Design review of a minibinder against a rubrerythrin family protein

The target was a rubrerythrin family protein from Planctomycetota, possibly a single domain of it.

Target sequence: MTYSADNVLQIAMQMERLGQILYESLAHRSDNEQITALAAKLVEEEKKHLWTFQRMYYSLSIDRCGPKMTEEQLTTAAGKFYKLILPSIGEVRRIALSEDTSRVLAMAMQMESDSIAFYLTMTASPGDASVIRNIVEEEKKHLAALRKLIY

Starting binder sequence: MSFLDGYSEEEREEAADRLMDFQKRKFRRANREQGLSREEKREIISFFHQMFAAPFPDYADEFLEKMEELMD

All structures and binding outcomes here were computed, and none was measured.

Mutant 1. In the Q23F variant, the binder's predicted hold on the target was stronger. Q23, in the binder's first helix, had made no lasting contact, whereas phenylalanine packed against target T121. Binder L19 also gained target L120, and binder M51 gained target F81. The ring probably filled out a nonpolar patch that the polar amide had left unused. This mutant became the current lead.

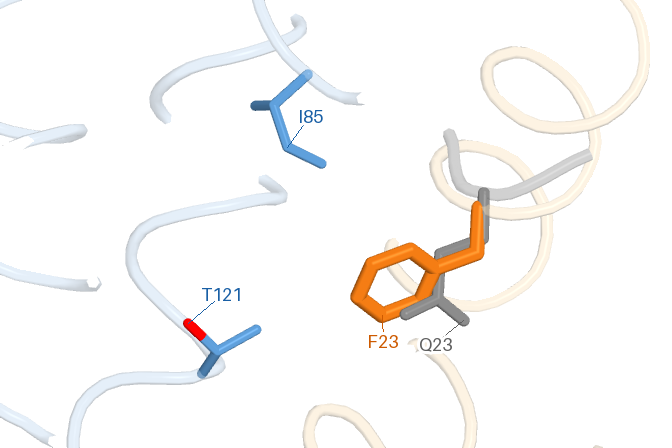
Q23F beside target I85 and T121, with the old side chain in gray, the new one in orange and target residues in blue. Here and below, any dashes link polar atoms that lie close in one sampled model; the discussion ignores those that don't recur across predictions.

Mutant 2. R25K left the modelled hold, versus the current lead, about as it was. Arginine at this first-helix position formed a salt bridge with target D114, and lysine did the same. Either positive group apparently suited the carboxylate. The replacement was not kept.

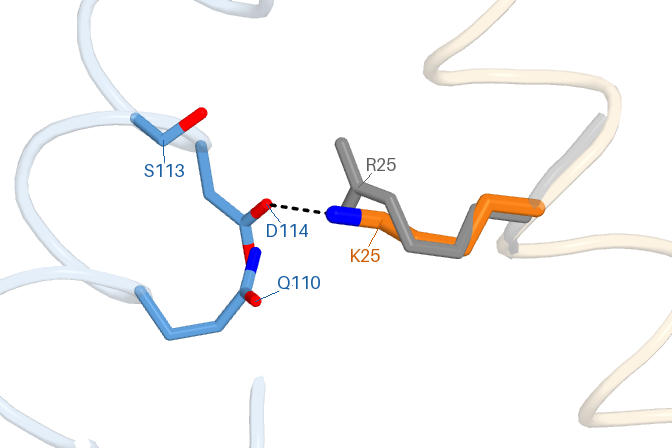
R25K with target Q110, S113 and D114.

Mutant 3. Introducing R29V brought no real shift in predicted binding. R29, further along the first helix, had formed a salt bridge with target E91, while valine had no persistent partner. Binder Q50 also lost its hydrogen bond to the backbone of target M1. Neither interaction seemed to contribute much, and the lead kept R29.

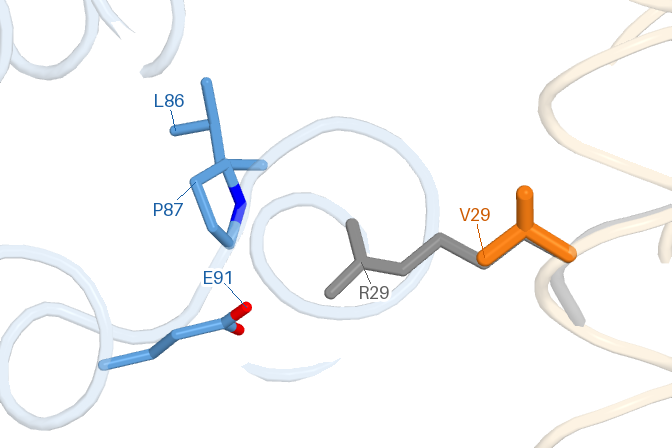
R29V with target L86, P87 and E91.

Mutant 4. The computed grip of E43D+P55T loosened. In the binder's second helix, the shorter aspartate gave up the salt bridge from E43 to target K80. Loop position 55 only grazed target L120 and T121, as proline or threonine. Binder E33 came near the like-charged target E91, binder L19 and M51 lost target L120 and F118 respectively, and the Q50 hydrogen bond disappeared. Poorer packing and repulsion may have mattered, but the two replacements could not be separated. Both were dropped.

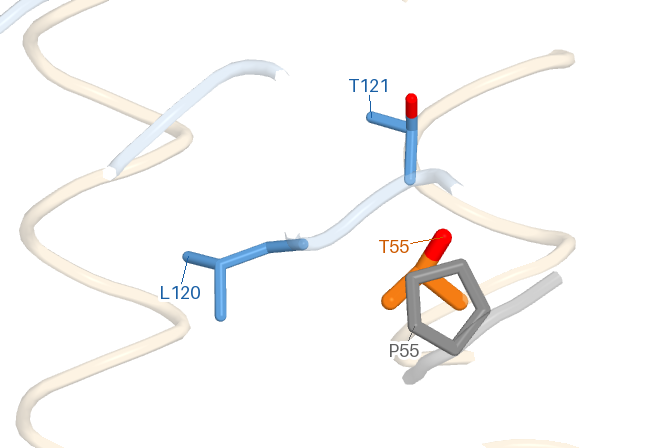
P55T with target L120 and T121.

Mutant 5. In the Y7E+P55E variant, the predicted hold was far weaker. Y7, in the binder's opening loop, had rested on target R133, and glutamate there made no regular contact. E55 did pack against target T121 and A124. However, binder F3 left target A129 and I132 while picking up T123, and binder L19 lost target L120. This suggested a disturbed hydrophobic anchor, although either replacement could have caused it. The lead was unchanged.

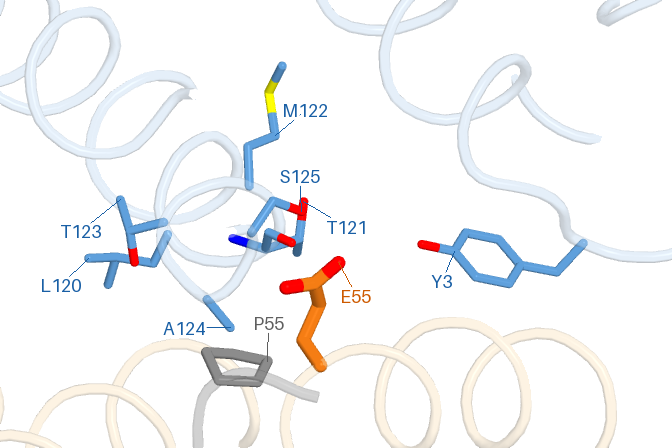
P55E with target Y3 and the stretch from L120 to S125.

Mutant 6. M1S left the expected hold much as it was in the current lead. The binder's first methionine had lain against target P126, and serine found no stable contact. The Q50 hydrogen bond was again absent. Packing by this terminal side chain appeared dispensable, perhaps because chain ends tend to be mobile. M1S was not adopted.

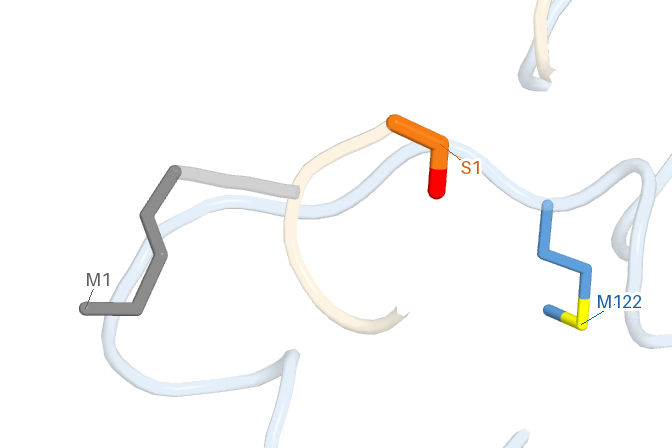
M1S with target M122, the old binder laid onto the new pose.

Mutant 7. With F48A, predicted binding did not shift appreciably. F48, in the second helix, had covered target L84 and I85, while alanine merely brushed target F81. Binder F23 now reached target F81 and I85, and binder E40 met target K80, which may have made up for the missing ring. Binder Y7 lost target R133, and the E43 salt bridge was gone too. The lead retained F48.

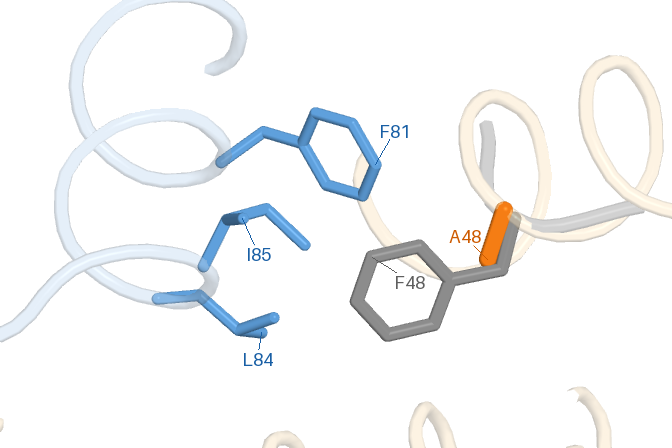
F48A with target F81, L84 and I85.

Mutant 8. The modelled grip of K26R loosened. K26, in the first helix, combined a salt bridge to target D114 with a hydrogen bond to the backbone of target I85 and packing against that residue. Arginine kept the polar interactions but not the packing. Binder R29 gained a hydrogen bond to the backbone of target L86, but binder L19 lost target L120, binder M51 lost target F118, and the Q50 hydrogen bond broke. The broader guanidinium group probably fitted less well despite carrying the same charge. K26 stayed.

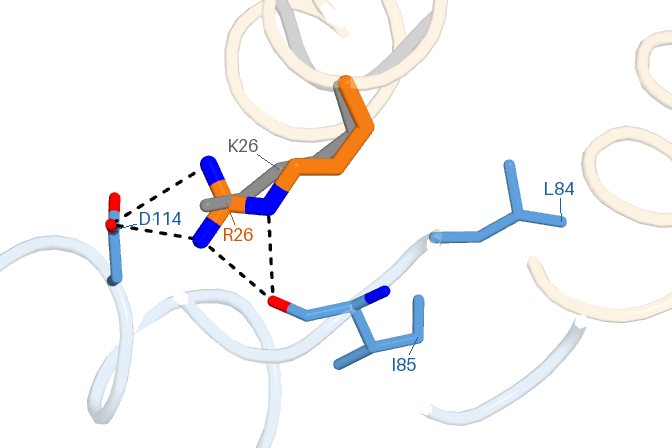
K26R with target L84, I85 and D114.

Mutant 9. In the M1R variant, the computed hold was essentially unchanged. Arginine at the binder's N-terminus gave up the packing on target P126 and only skimmed target T123, and Q50 again lost its hydrogen bond. Together with M1S, this suggested a position that tolerated very different side chains. The replacement was set aside.

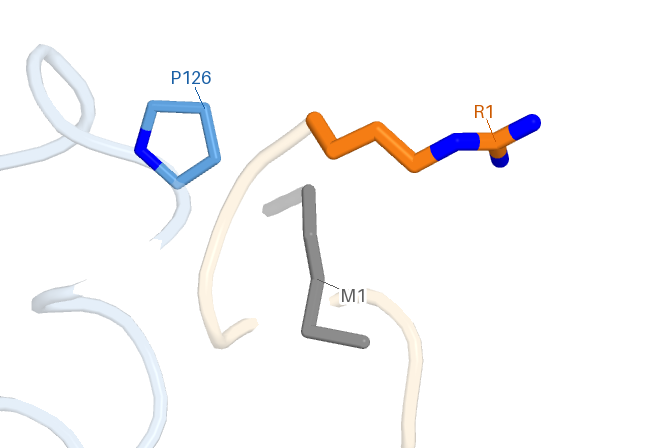
M1R with target P126.

Mutant 10. F47L left the predicted hold tighter than the current lead's. F47, in the second helix, had packed against target M1, Y3, F81 and L84. Leucine let go of L84, kept the others and added target T2. The smaller branched side chain may have sat more comfortably against the target's N-terminal segment. The gain came despite losing the E43 salt bridge and the Q50 hydrogen bond, which implied that neither was essential. The current lead now carried Q23F+F47L.

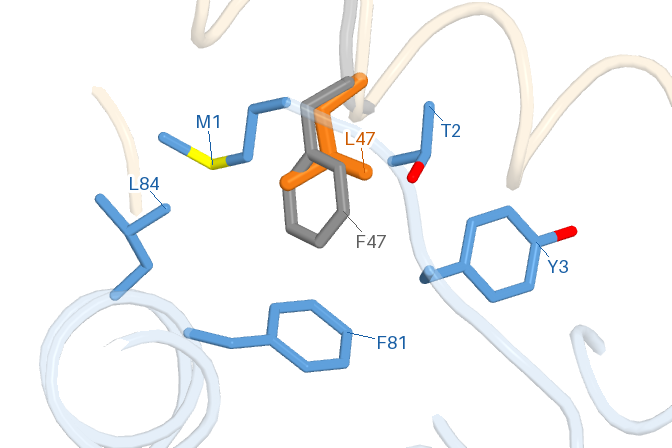
F47L with target M1, T2, Y3, F81 and L84.

Mutant 11. Introducing Y7Q+F22Y produced a decline in predicted binding. Binder position 7 touched the target only lightly before and after. F22, in the first helix, had packed on target I85, D114, A117 and F118, and tyrosine lost I85. Binder R29 lost a hydrogen bond to the backbone of target K83, and binder L47 lost target T2. New contacts from binder M1, F3 and L4 evidently did not compensate. A hydroxyl may have been unwelcome in the largely nonpolar site around F22, though Y7Q could have shared the cost. Neither was retained.

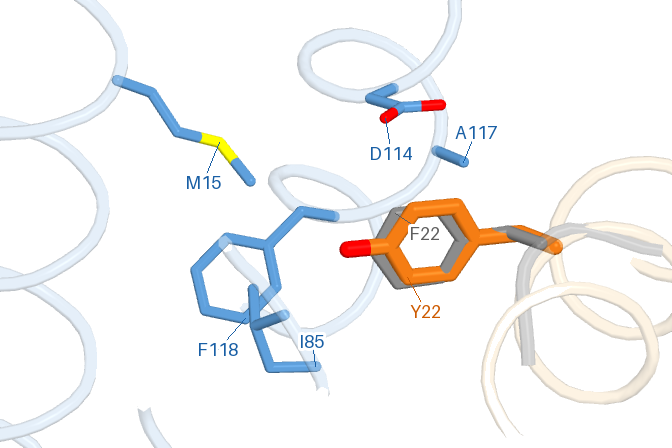
F22Y with target M15, I85, D114, A117 and F118.

Mutant 12. The expected grip of F48H loosened. Histidine made only glancing contact with target L84, where phenylalanine had packed on both L84 and I85. Binder R29 traded its backbone partner, target K83, for a salt bridge to E91, binder E43 regained target K80, and binder F3 added target Y119. Since alanine had been tolerated, the likelier problem was a polar ring beside aliphatic side chains, rather than lost bulk. Alanine had been tried with F47 still present, however, so the comparison was imperfect. The lead stood.

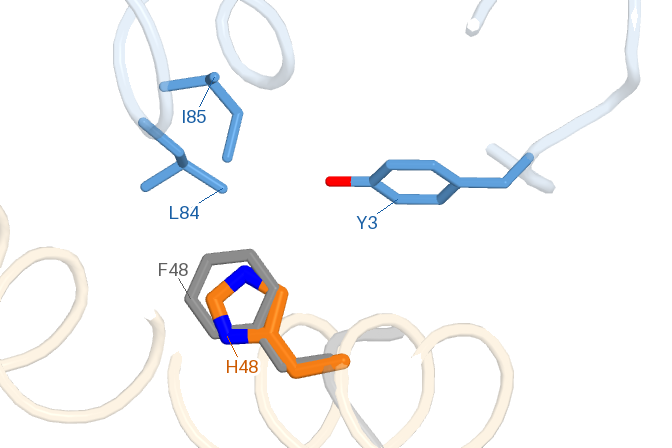
F48H with target Y3, L84 and I85.

Mutant 13. In the F3A+M51I variant, the modelled hold was much weaker. The ring of F3, in the opening loop, had nestled among target L120, A129, I132, R133 and V136, and alanine kept only I132 and R133. In the second helix, isoleucine preserved M51's packing on target Y3, F81 and T121 but missed F118. Binder A15 and L19 lost target L120, and binder F23 lost target T121, despite gains by binder M1, Y7 and F48. Both replacements removed hydrophobic contact, so neither could be blamed alone. Both were discarded.

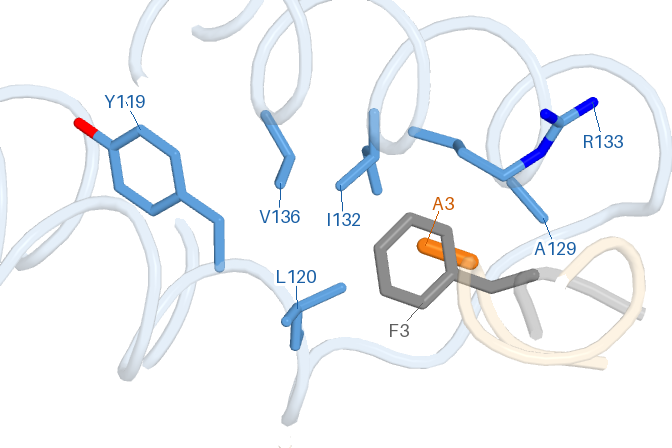
F3A with target Y119, L120, A129, I132, R133 and V136.

Mutant 14. R18M+F22L left the predicted hold far looser than the current lead's. R18, in the first helix, had lain along target I116 and A117, and methionine kept only I116. Leucine at 22, like tyrosine, lost target I85. Binder L19, F23 and L47 also came away from target L120, T121 and T2 respectively, although binder R29 paired with target E91. The first helix seemed less well seated, with each replacement's share unknown. The pair was not carried forward.

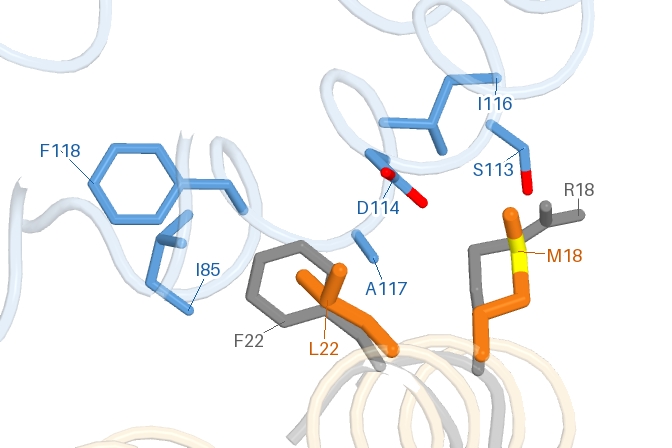
R18M+F22L with target I85, S113, D114, I116, A117 and F118.

Mutant 15. With A30G+Q50R came a steep decline in predicted binding. A30, in the first helix, had just grazed target L84, and Q50, in the second, had packed on target Y3. The mutant could not be placed reliably on the target, so its contacts offered no explanation. Glycine can destabilize a helix, and arginine may have introduced awkward bulk and charge, but both ideas remained conjecture. The lead was kept.

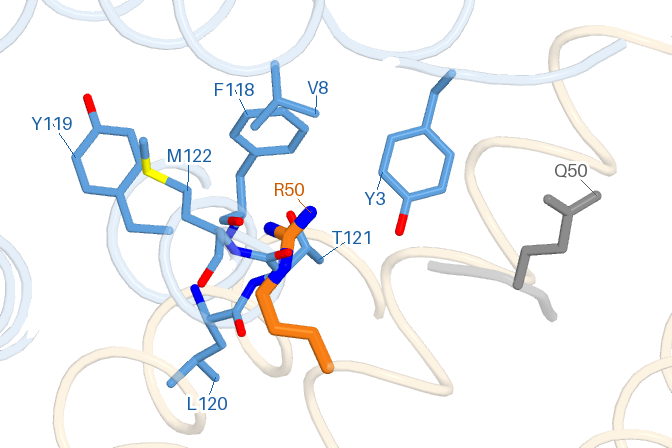
Q50R laid onto the earlier design's pose, with target Y3, V8 and F118 through M122.

Mutant 16. The computed grip of I44R loosened. Arginine at this second-helix position still packed on target L84, as isoleucine had. Binder R29 switched from the backbone of target K83 to E91, and binder F3 added target Y119, while binder L47 and P55 lost target T2 and L120 respectively. As with F48H, a polar group probably made a poor neighbor for L84. I44 remained.

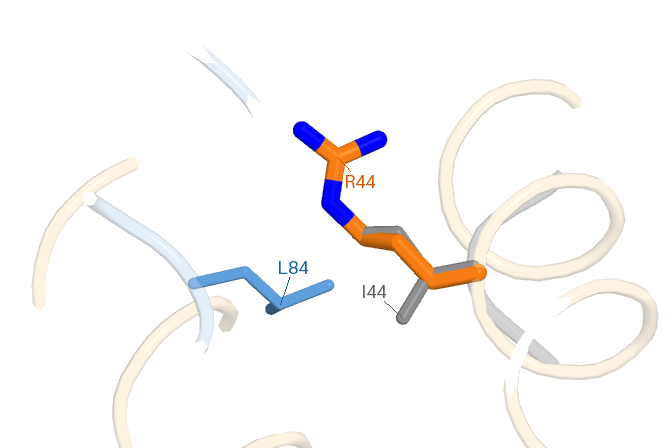
I44R with target L84.

Mutant 17. In the F22W variant, the predicted hold was weaker. Tryptophan kept all of phenylalanine's partners and added a hydrogen bond to target D114, and binder Q50 gained one to the backbone of target Y3. Yet binder R18 lost target I116 and A117, and binder R25 lost its salt bridge to D114. The larger ring appeared to win its own contacts by displacing its neighbors on the helix. The lead kept F22.

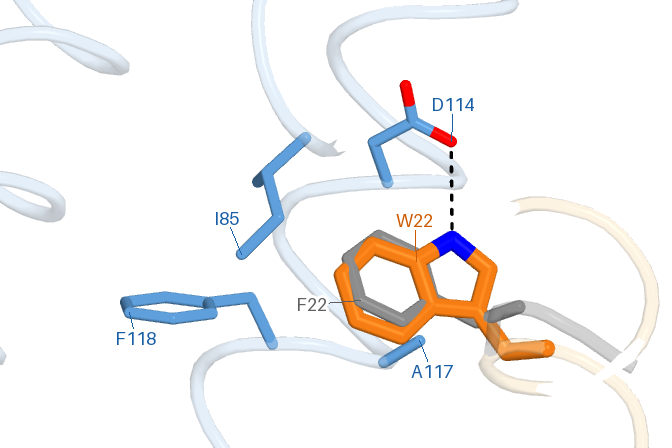
F22W with target I85, D114, A117 and F118.

Mutant 18. Q50M left the modelled hold about level with the current lead's. Methionine packed on target Y3 just as glutamine had, and binder L47 lost target T2. The position apparently needed no amide, and gained nothing from a more hydrophobic side chain of similar length. Q50M was not taken up.

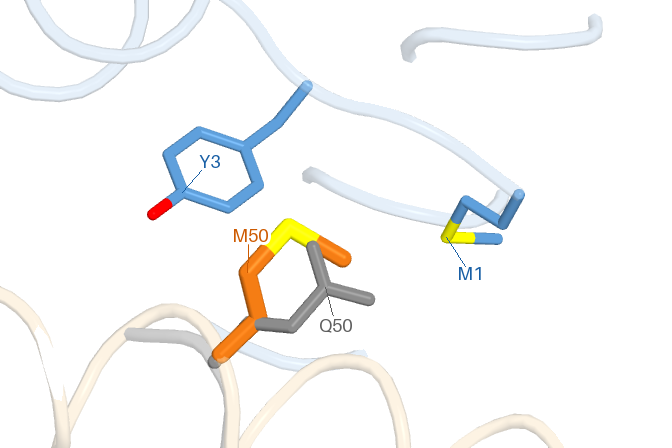
Q50M with target M1 and Y3.

Mutant 19. Introducing L4V+D58E gave an improvement in predicted binding. L4, in the opening loop, had brushed target L120 and R133, and valine brushed only L120. Position 58, in the third helix, had no sustained target contact in either form. Binder M1, however, gained a backbone-to-backbone hydrogen bond with target A124 and packing on S125 and A129. The loop may have settled better, but that bond had also appeared in mutants 11 and 13, so the contacts did not fully explain the gain. Neither replacement was tested alone, and both were carried forward.

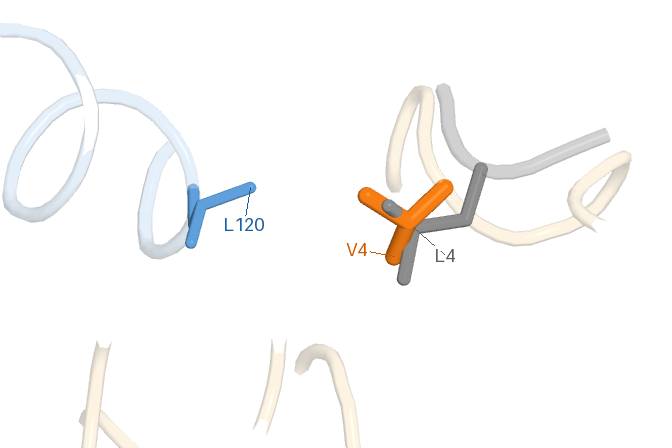
L4V with target L120.

The best design was L4V+Q23F+F47L+D58E. It was predicted to bind far better than the starting binder, with a confidently modelled interface.

Final binder sequence: MSFVDGYSEEEREEAADRLMDFFKRKFRRANREQGLSREEKREIISLFHQMFAAPFPEYADEFLEKMEELMD

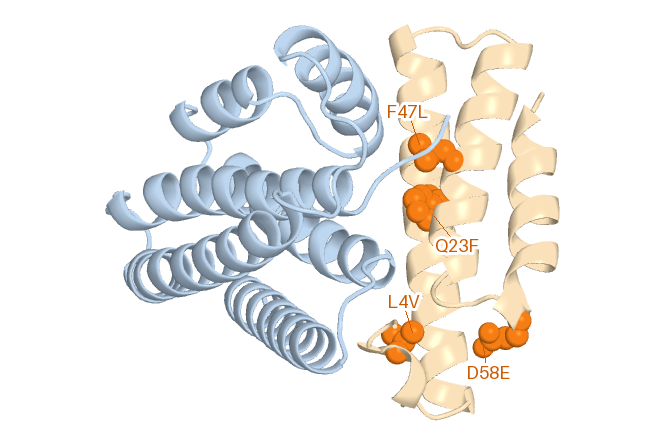
The whole final complex, with the target in pale blue, the binder in pale orange and the side chains that differ from the start as orange spheres.

The predictions favored close, mostly hydrophobic packing along the target's I116 to T121 stretch. Binder F22 spanned target I85, A117 and F118, and no mutant that changed it matched the lead. Phenylalanine was preferred to glutamine at binder 23, against target T121, with A15, R18 and L19 completing that face. Contact between binder L19 and target L120 was a useful sign, since every mutant that lost it had weaker predicted binding. Binder F3 appeared to anchor the opening loop among target L120, A129, I132, R133 and V136, although it was never replaced alone.

Against target Y3, F81 and L84, the models favored nonpolar side chains on the second helix: isoleucine at 44, leucine over phenylalanine at 47, and phenylalanine or, in an earlier lead, alanine at 48. Methionine at 51 reached target F118, with support only from a paired replacement. Target D114 was met by positive charge, with lysine or arginine acceptable at binder 25 and lysine preferred at 26. Binder positions 1 and 29 tolerated the replacements tried, and 50 accepted methionine.

The predictions argued against polar or charged groups at binder 44 and 48, extra bulk at 22 and 26, and the A30G+Q50R combination. They also gave little reason to trade packing for peripheral salt bridges to target K80 or E91, which came and went without tracking the outcome.